User: The target is an N-acetyltransferase from Naasia, possibly just one domain of it.

Target sequence: MTDTTAHDTTAHDSTSNAAAGVPADSTVRFDADTNRYIIELGGAYAGFSQVVLRNDQVVFIHTVIDEKFEGHGLGSRLIKAALEDVRDKGKRIVAVCPFVTAYLTKHPEWASLRDRPTSELLSSLVG

Starting nanobody, numbered sequentially: QVQLVESGGRLVQTGGSLRLSCAASGDTSDVFYAGWFRQAPGKEREFVAAIELKYGMTYYADSVAGRFTISRDNAKNTVALQMNSLKPEDTAIYYCAAGSVSRDKPLKAYWGQGTQVTVSS

Modelled complex:
Amino acid sequence: MTDTTAHDTTAHDSTSNAAAGVPADSTVRFDADTNRYIIELGGAYAGFSQVVLRNDQVVFIHTVIDEKFEGHGLGSRLIKAALEDVRDKGKRIVAVCPFVTAYLTKHPEWASLRDRPTSELLSSLVG
Amino acid sequence: QVQLVESGGRLVQTGGSLRLSCAASGDTSDVFYAGWFRQAPGKEREFVAAIELKYGMTYYADSVAGRFTISRDNAKNTVALQMNSLKPEDTAIYYCAAGSVSRDKPLKAYWGQGTQVTVSS
């Protein structure tokens, strides 16, 4: 799993301790019916990141990795793939979800695409 | 389904303090987010504060930052809003809101019925 993991600083695509870098059989896809990024490992549903789409922004509001899949770096792989998709679609990133907030703090290369949550945006998320 | 019940709204003088509470019942296992909104007469409902329930991250509207504090008690399924240094413009009906989502359930919002806060001069 690479998908994987992370380790040294590691790293976004990095997998760092080369002897320990087991390739992950993980895939990430966007599900437009539910507006979420989904990660699977070996074909099994392992987690998701829920988004809300607003104008040119993708707002990440909740990320879950199933407990039985924890410890394989899948959360970081999910968010990395999701952010790459947002960038490839010409969109901007808003992090409300603590997992994505922490990821962005560790990966400042995304800063140019990041917008702060505003009161107006936060008002629209539940209503 | 989730039910939200607010309490604690009352008349208070400018400069005073007040604590609102929101109790959640029903199937709360997928609730990840809770917060407070308010609506003054003749105005649109506006965001006040929110808390993400697993890690405790909080968000505040600029108009209340530094005066209001949102907190949670996950064991009791409650969220509270401590309101200090109250001003007449804080007069409004305050609504509790929660968001839920899971693998098998779509994102959904729940709202309470509201509790009136009136701040007098």

Model: All structures and changes in binding here are computed predictions, not measurements.

User: What does A97W+P106W do?

Model: It is predicted to bind much worse. These CDR3 residues originally just graze the target, A97 at V126 and P106 at R36. The mutant has no reliable modelled pose; there may be too little room for one or both tryptophans.

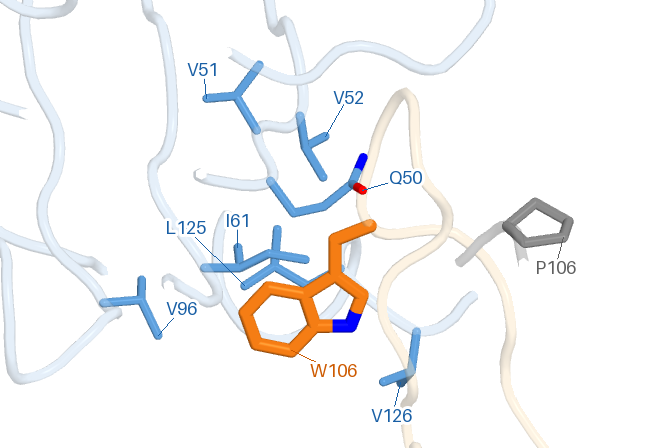
P106W overlaid on the earlier pose near target Q50, I61 and V126, with the old side chain gray, the new one orange and target residues blue. Throughout, dashed lines are the polar contacts of just the one model drawn; the text goes by what most predictions agree on, which may be fewer bonds.

User: And E52R+R103P?

Model: Predicted affinity falls. In CDR2, R52 touches target P98 as E52 did. In CDR3, P103 keeps the backbone hydrogen bond to target R36 but trades target Y45 for F48. Binder M57 also loses target T101. The starting design remains the reference.

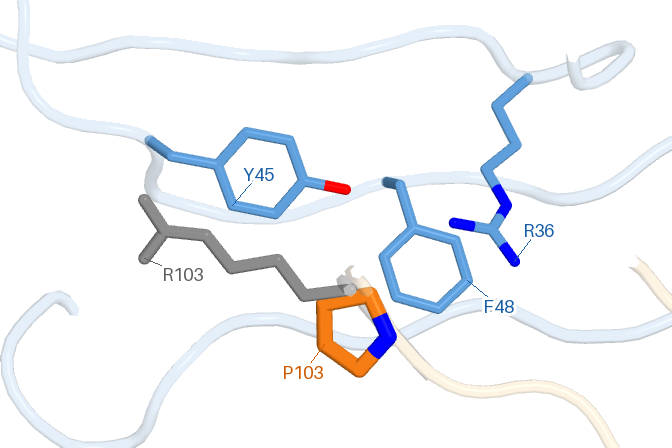
R103P beside target R36, Y45 and F48.

User: What about A109W alone?

Model: That brings a large predicted loss. A109 in CDR3 rests against target V126, and with tryptophan there the complex cannot be placed with confidence. The spot probably cannot take so much bulk.

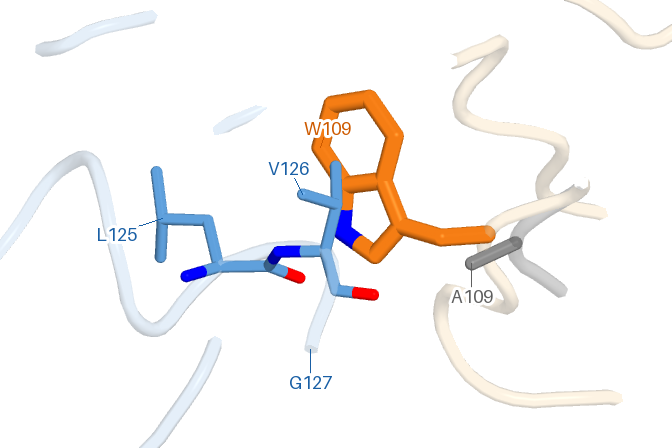
A109W overlaid on the earlier pose near target L125, V126 and G127.

User: How does S29A+R103E+K105R fare?

Model: It is predicted to bind worse. Position 29 in CDR1 makes no lasting contact either way, and binder 103 and 105 keep their backbone bonds to target R36. E103 still touches target Y45 but puts a negative charge near target D66, a plausible repulsion. Binder M57 and V101 also lose target T101 and Q50, respectively.

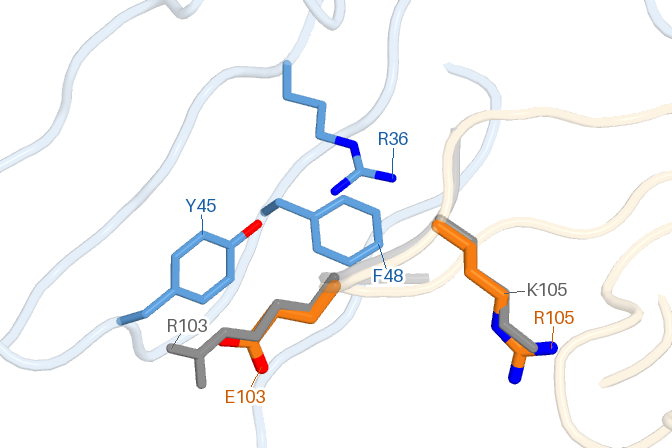
R103E and K105R with target R36, Y45 and F48.

User: What happens with Y55H+S102T+L107F?

Model: The result is a predicted loss. In CDR2, H55 only brushes target P98, which tyrosine lay against. In CDR3, T102 keeps the backbone bond to target R36, and F107 reaches target V126 as well as I61. Binder Y33 and A109 lose V126 and F32 loses I61, so the larger ring may displace its neighbours. New hydrogen bonds from binder Y33 and D62 apparently do not compensate.

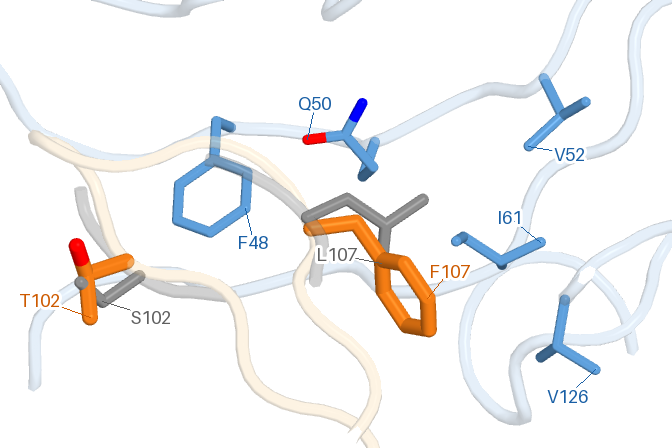
L107F and S102T with target F48, Q50, I61 and V126.

User: And S29R+E52Y+K105E?

Model: This design is predicted to bind better and becomes the reference. Where E52 touched only target P98, Y52 lies against target I61, V96, C97 and P98 and hydrogen-bonds to the I61 backbone. An aromatic ring plausibly suits this nonpolar patch better than a carboxylate. R29 stays clear of the target, and E105 keeps the backbone bond to target R36, whose charge it may complement. The individual contributions are not separated.

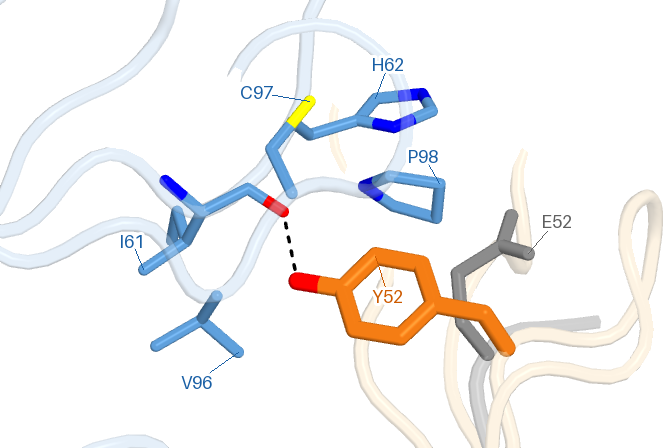
E52Y among target I61, H62, V96, C97 and P98.

User: What does Y33R+S102L do to that reference?

Model: It lowers predicted affinity. Y33 in CDR1 lies against target V126, whereas arginine only skims target I61, L125 and V126, nonpolar surroundings that probably suit a charge poorly. L102 retains the backbone bond to target R36. Elsewhere, binder V101 loses target Q50, while binder D62 gains a backbone bond to target S119.

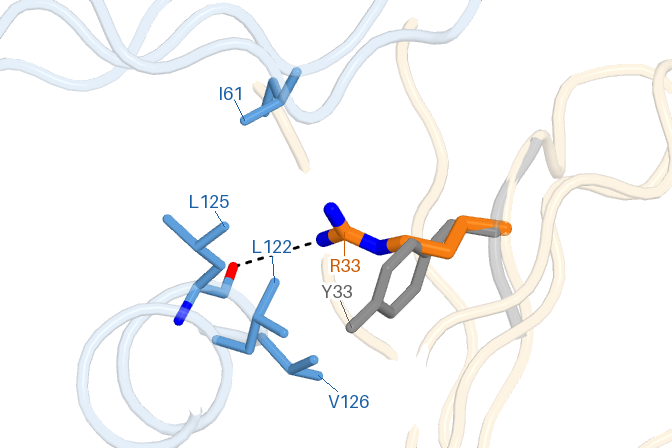
Y33R near target I61, L122, L125 and V126.

User: How about V101A?

Model: It gives a predicted gain and is carried forward. V101 in CDR3 presses against target F48, Q50 and H62; alanine touches them only lightly, along with R36, while binder L107 now reaches Q50. Trimming the side chain may relieve crowding and let the loop settle.

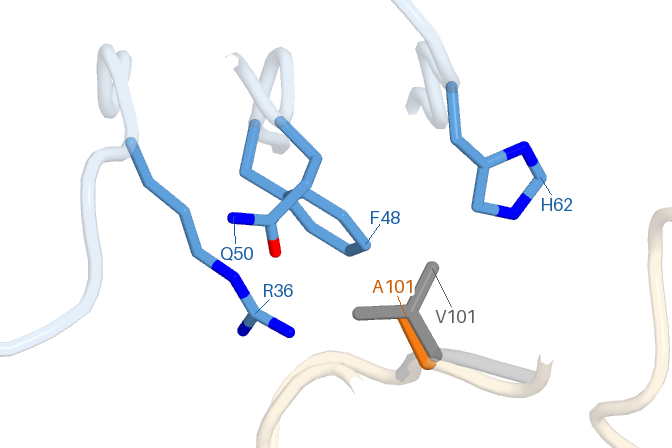
V101A facing target R36, F48, Q50 and H62.

User: What does R103P do by itself?

Model: Predicted binding is essentially unchanged, so the reference keeps R103. Proline gives up the backbone bond to target R36 but touches target F48 as well as Y45, perhaps an even trade. This hints that E52R drove the earlier paired loss, although the background differs.

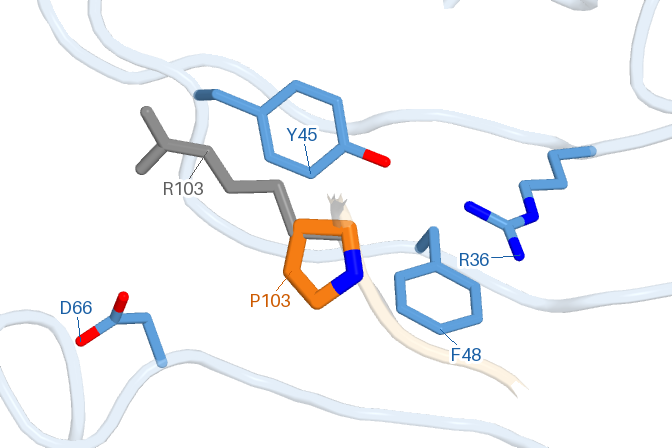
R103P with target R36, Y45, F48 and D66.

User: And Y52R?

Model: Predicted affinity drops. Arginine keeps the hydrogen bond to the target's I61 backbone and the contact with P98, but no longer lies against I61, V96 or C97. Since this mutation comes alone, it suggests the tyrosine ring matters beyond the hydrogen bond.

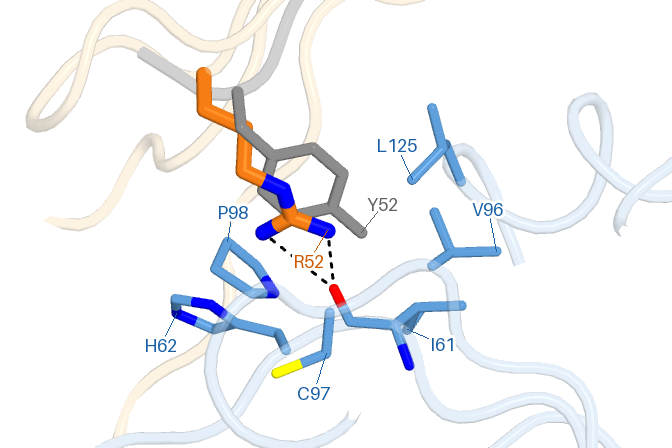
Y52R near target I61, V96, C97 and P98.

User: What comes of F32N+Y55V+M57S?

Model: It is predicted to bind worse. In CDR1, N32 gains a hydrogen bond to target H62 but loses phenylalanine's contact with target I61. In CDR2, V55 still meets target P98, while S57 hardly reaches P98 and loses target T101, both of which methionine covered. Shrinking these side chains probably gives up more nonpolar burial than the new bond repays.

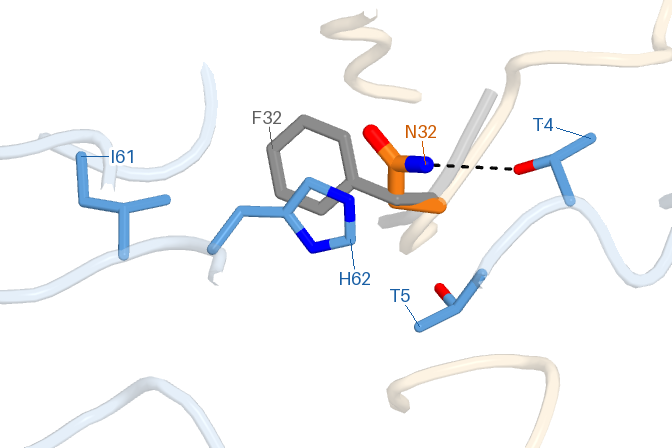
F32N beside target I61 and H62.

User: What about G99L+R103I?

Model: Predicted affinity rises, making this the new reference. In CDR3, G99 had no lasting contact, but leucine sits against target V126, which binder Y33 and A109 now release. I103 loses the backbone bond to target R36 yet spreads from target Y45 to F48 and D66. Both mutations put hydrophobic side chains against hydrophobic ones, so either or both could account for the gain.

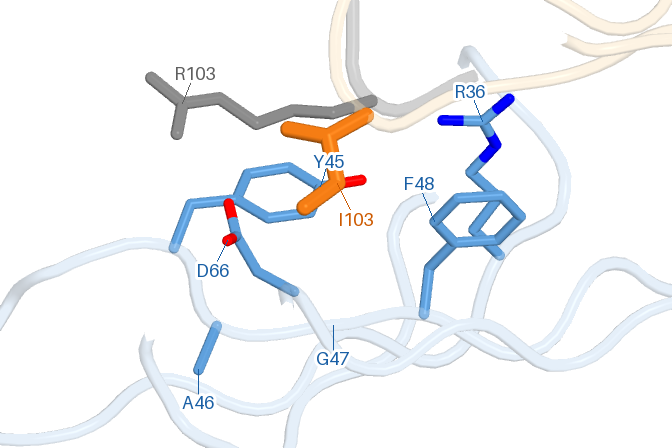
R103I with target R36, Y45, F48 and D66.

User: And Y52N+L99R?

Model: A large loss is predicted. N52 retains only target P98, giving up the bond to the I61 backbone and the rest of tyrosine's patch. R99 touches target L125 and V126 and bonds to the S124 backbone, but brings charge into a nonpolar area. Nearby contacts shift too, with framework W111 moving from target V126 to G127. Losing Y52 is a likely contributor, given the Y52R result.

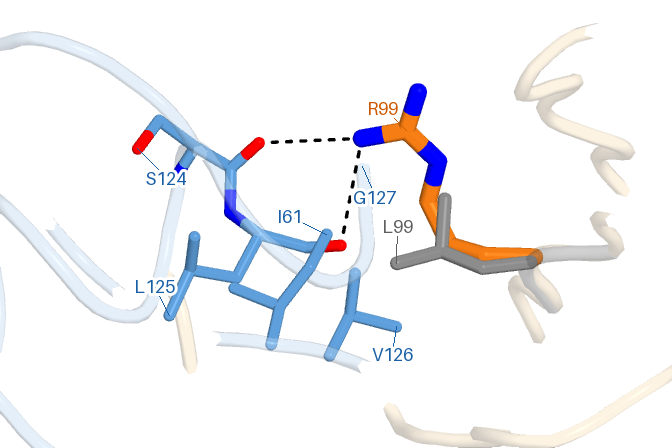
L99R near target S124, L125, V126 and G127.

User: How does Y59F+L99F+L107Y compare?

Model: It is predicted to bind worse than the reference. In CDR2, F59 still touches target V96, P117 and L122 but lacks the hydroxyl that bonded to the V96 backbone. F99 stays on target V126, and Y107 keeps target Q50 and I61 while adding a bond to the L125 backbone. Binder Y52, however, leaves I61 and bonds to target H62 instead. The missing hydroxyl and this shift could both be costly.

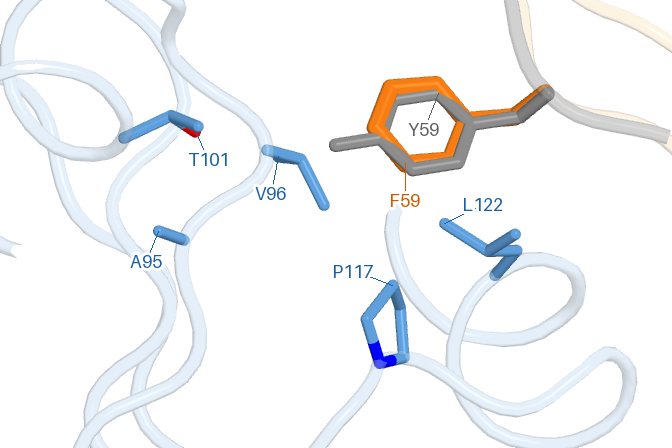
Y59F with target V96, P117 and L122.

User: What about A101Q+I103M+L107H?

Model: Predicted affinity falls. Q101 extends from target F48 to R36, H62 and Q50, hydrogen-bonding to the last. M103 adds target A46 and backbone bonds to R36 and Y45. But H107 loses leucine's hold on target Q50 and I61, and binder F32 also leaves I61. Uncovering I61, or crowding position 101 again, may outweigh the added bonds.

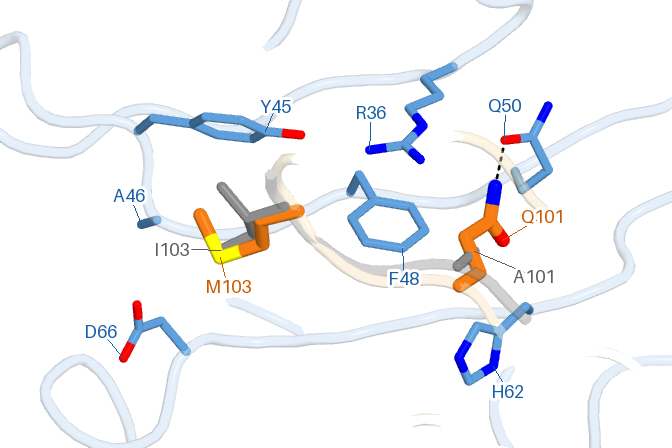
I103M and A101Q with target R36, Y45, F48, Q50 and H62.

User: And Y33V+E105D?

Model: There is no clear predicted change, and the reference stays. In it, Y33 only grazes target V96, L122, L125 and V126, so valine's lack of contact seems to cost little. D105 preserves both the negative charge and the backbone bond to target R36.

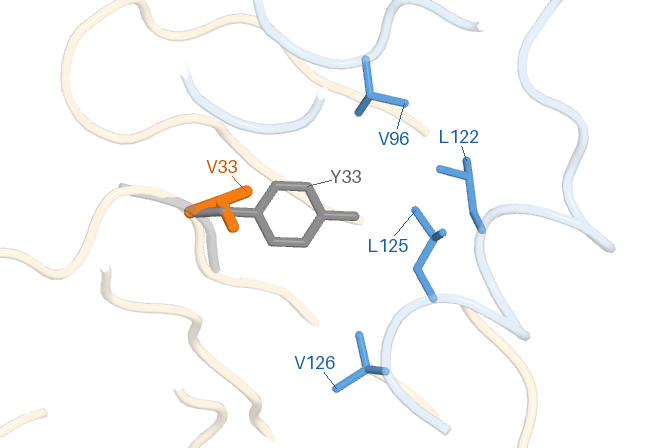
Y33V near target V96, L122, L125 and V126.

User: What does A97S+I103T+L107Y do?

Model: It is predicted to bind far worse. S97 brushes target V126 as alanine did, and T103 keeps target Y45 and F48 but loses D66. Y107 adds target V52 and a bond to the L125 backbone, while binder Y52 loses target I61 and V96 and bonds to H62. Both designs containing L107Y pull Y52 off I61, suggesting that the bulkier residue disturbs it, though neither isolates the mutation.

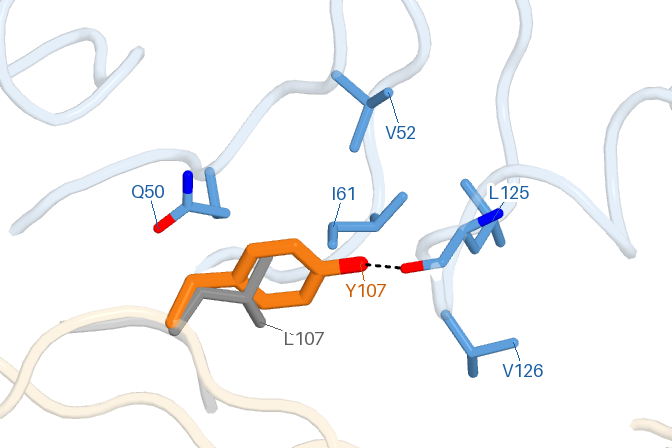
L107Y among target Q50, V52, I61, L125 and V126.

User: And F32W+Y59K+I103L?

Model: Predicted affinity falls sharply. W32 keeps target I61 and H62, and L103 keeps target Y45, F48 and D66. K59, though, loses tyrosine's bond to the target's V96 backbone and its contacts with V96 and L122, only skimming P117. Binder M57 also loses target T101. Y59K is the likeliest cause, though it is not tested alone.

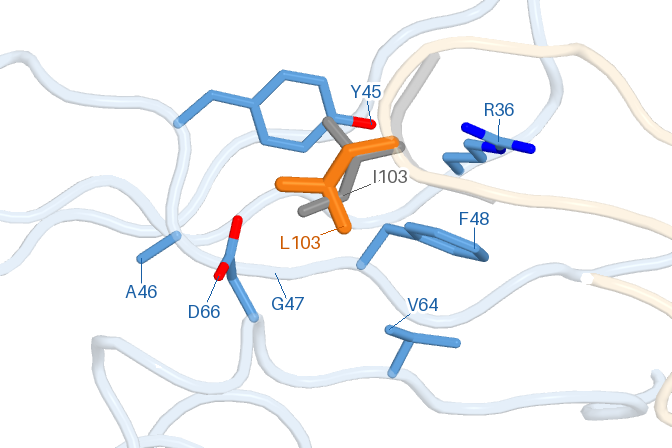
I103L with target Y45, F48 and D66.

User: Which design comes out best overall?

Model: The one carrying S29R+E52Y+G99L+V101A+R103I+K105E. It is predicted to bind much better than the starting nanobody, with a confidently modelled interface.

Final sequence: QVQLVESGGRLVQTGGSLRLSCAASGDTRDVFYAGWFRQAPGKEREFVAAIYLKYGMTYYADSVAGRFTISRDNAKNTVALQMNSLKPEDTAIYYCAALSASIDEPLKAYWGQGTQVTVSS

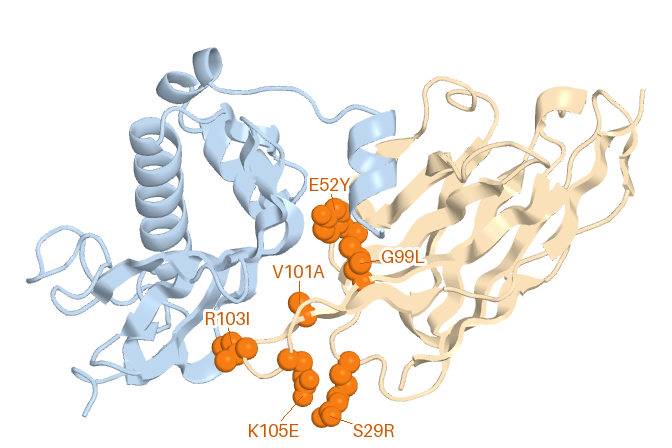
The whole final complex, with the target pale blue, the binder pale orange and the side chains that differ from the start as orange spheres.

User: What does this target want from a binder?

Model: The predictions favor close nonpolar contact, secured by hydrogen bonds to the target's backbone. In CDR2, they favor tyrosine at 52, covering target I61 and V96 through P98, and at 59, meeting target V96, P117 and L122; each also makes a backbone bond. Binder M57 covers target P98 and T101, while F32 and L107 lie against target I61.

In CDR3, they favor a small residue at 101 and hydrophobic side chains at 99 and 103, facing target V126 and the Y45 and F48 rings, respectively, though those two are favored as a pair. Binder 102 and 105 hold target R36 through backbone bonds that survive several side-chain changes. Framework F37, F47 and W111 cover the target's L122, S123 and V126.

The predictions disfavor tryptophan at binder 109 and arginine in place of Y52. With less certainty, because the mutations come in combinations, they disfavor tryptophan at 97 or 106, aromatic rings at 107, replacing Y59, shrinking F32 or M57, arginine at 33 or 99, and a negative charge at 103 near target D66. Extra hydrogen bonds do not appear to rescue designs that give up nonpolar contact around target I61.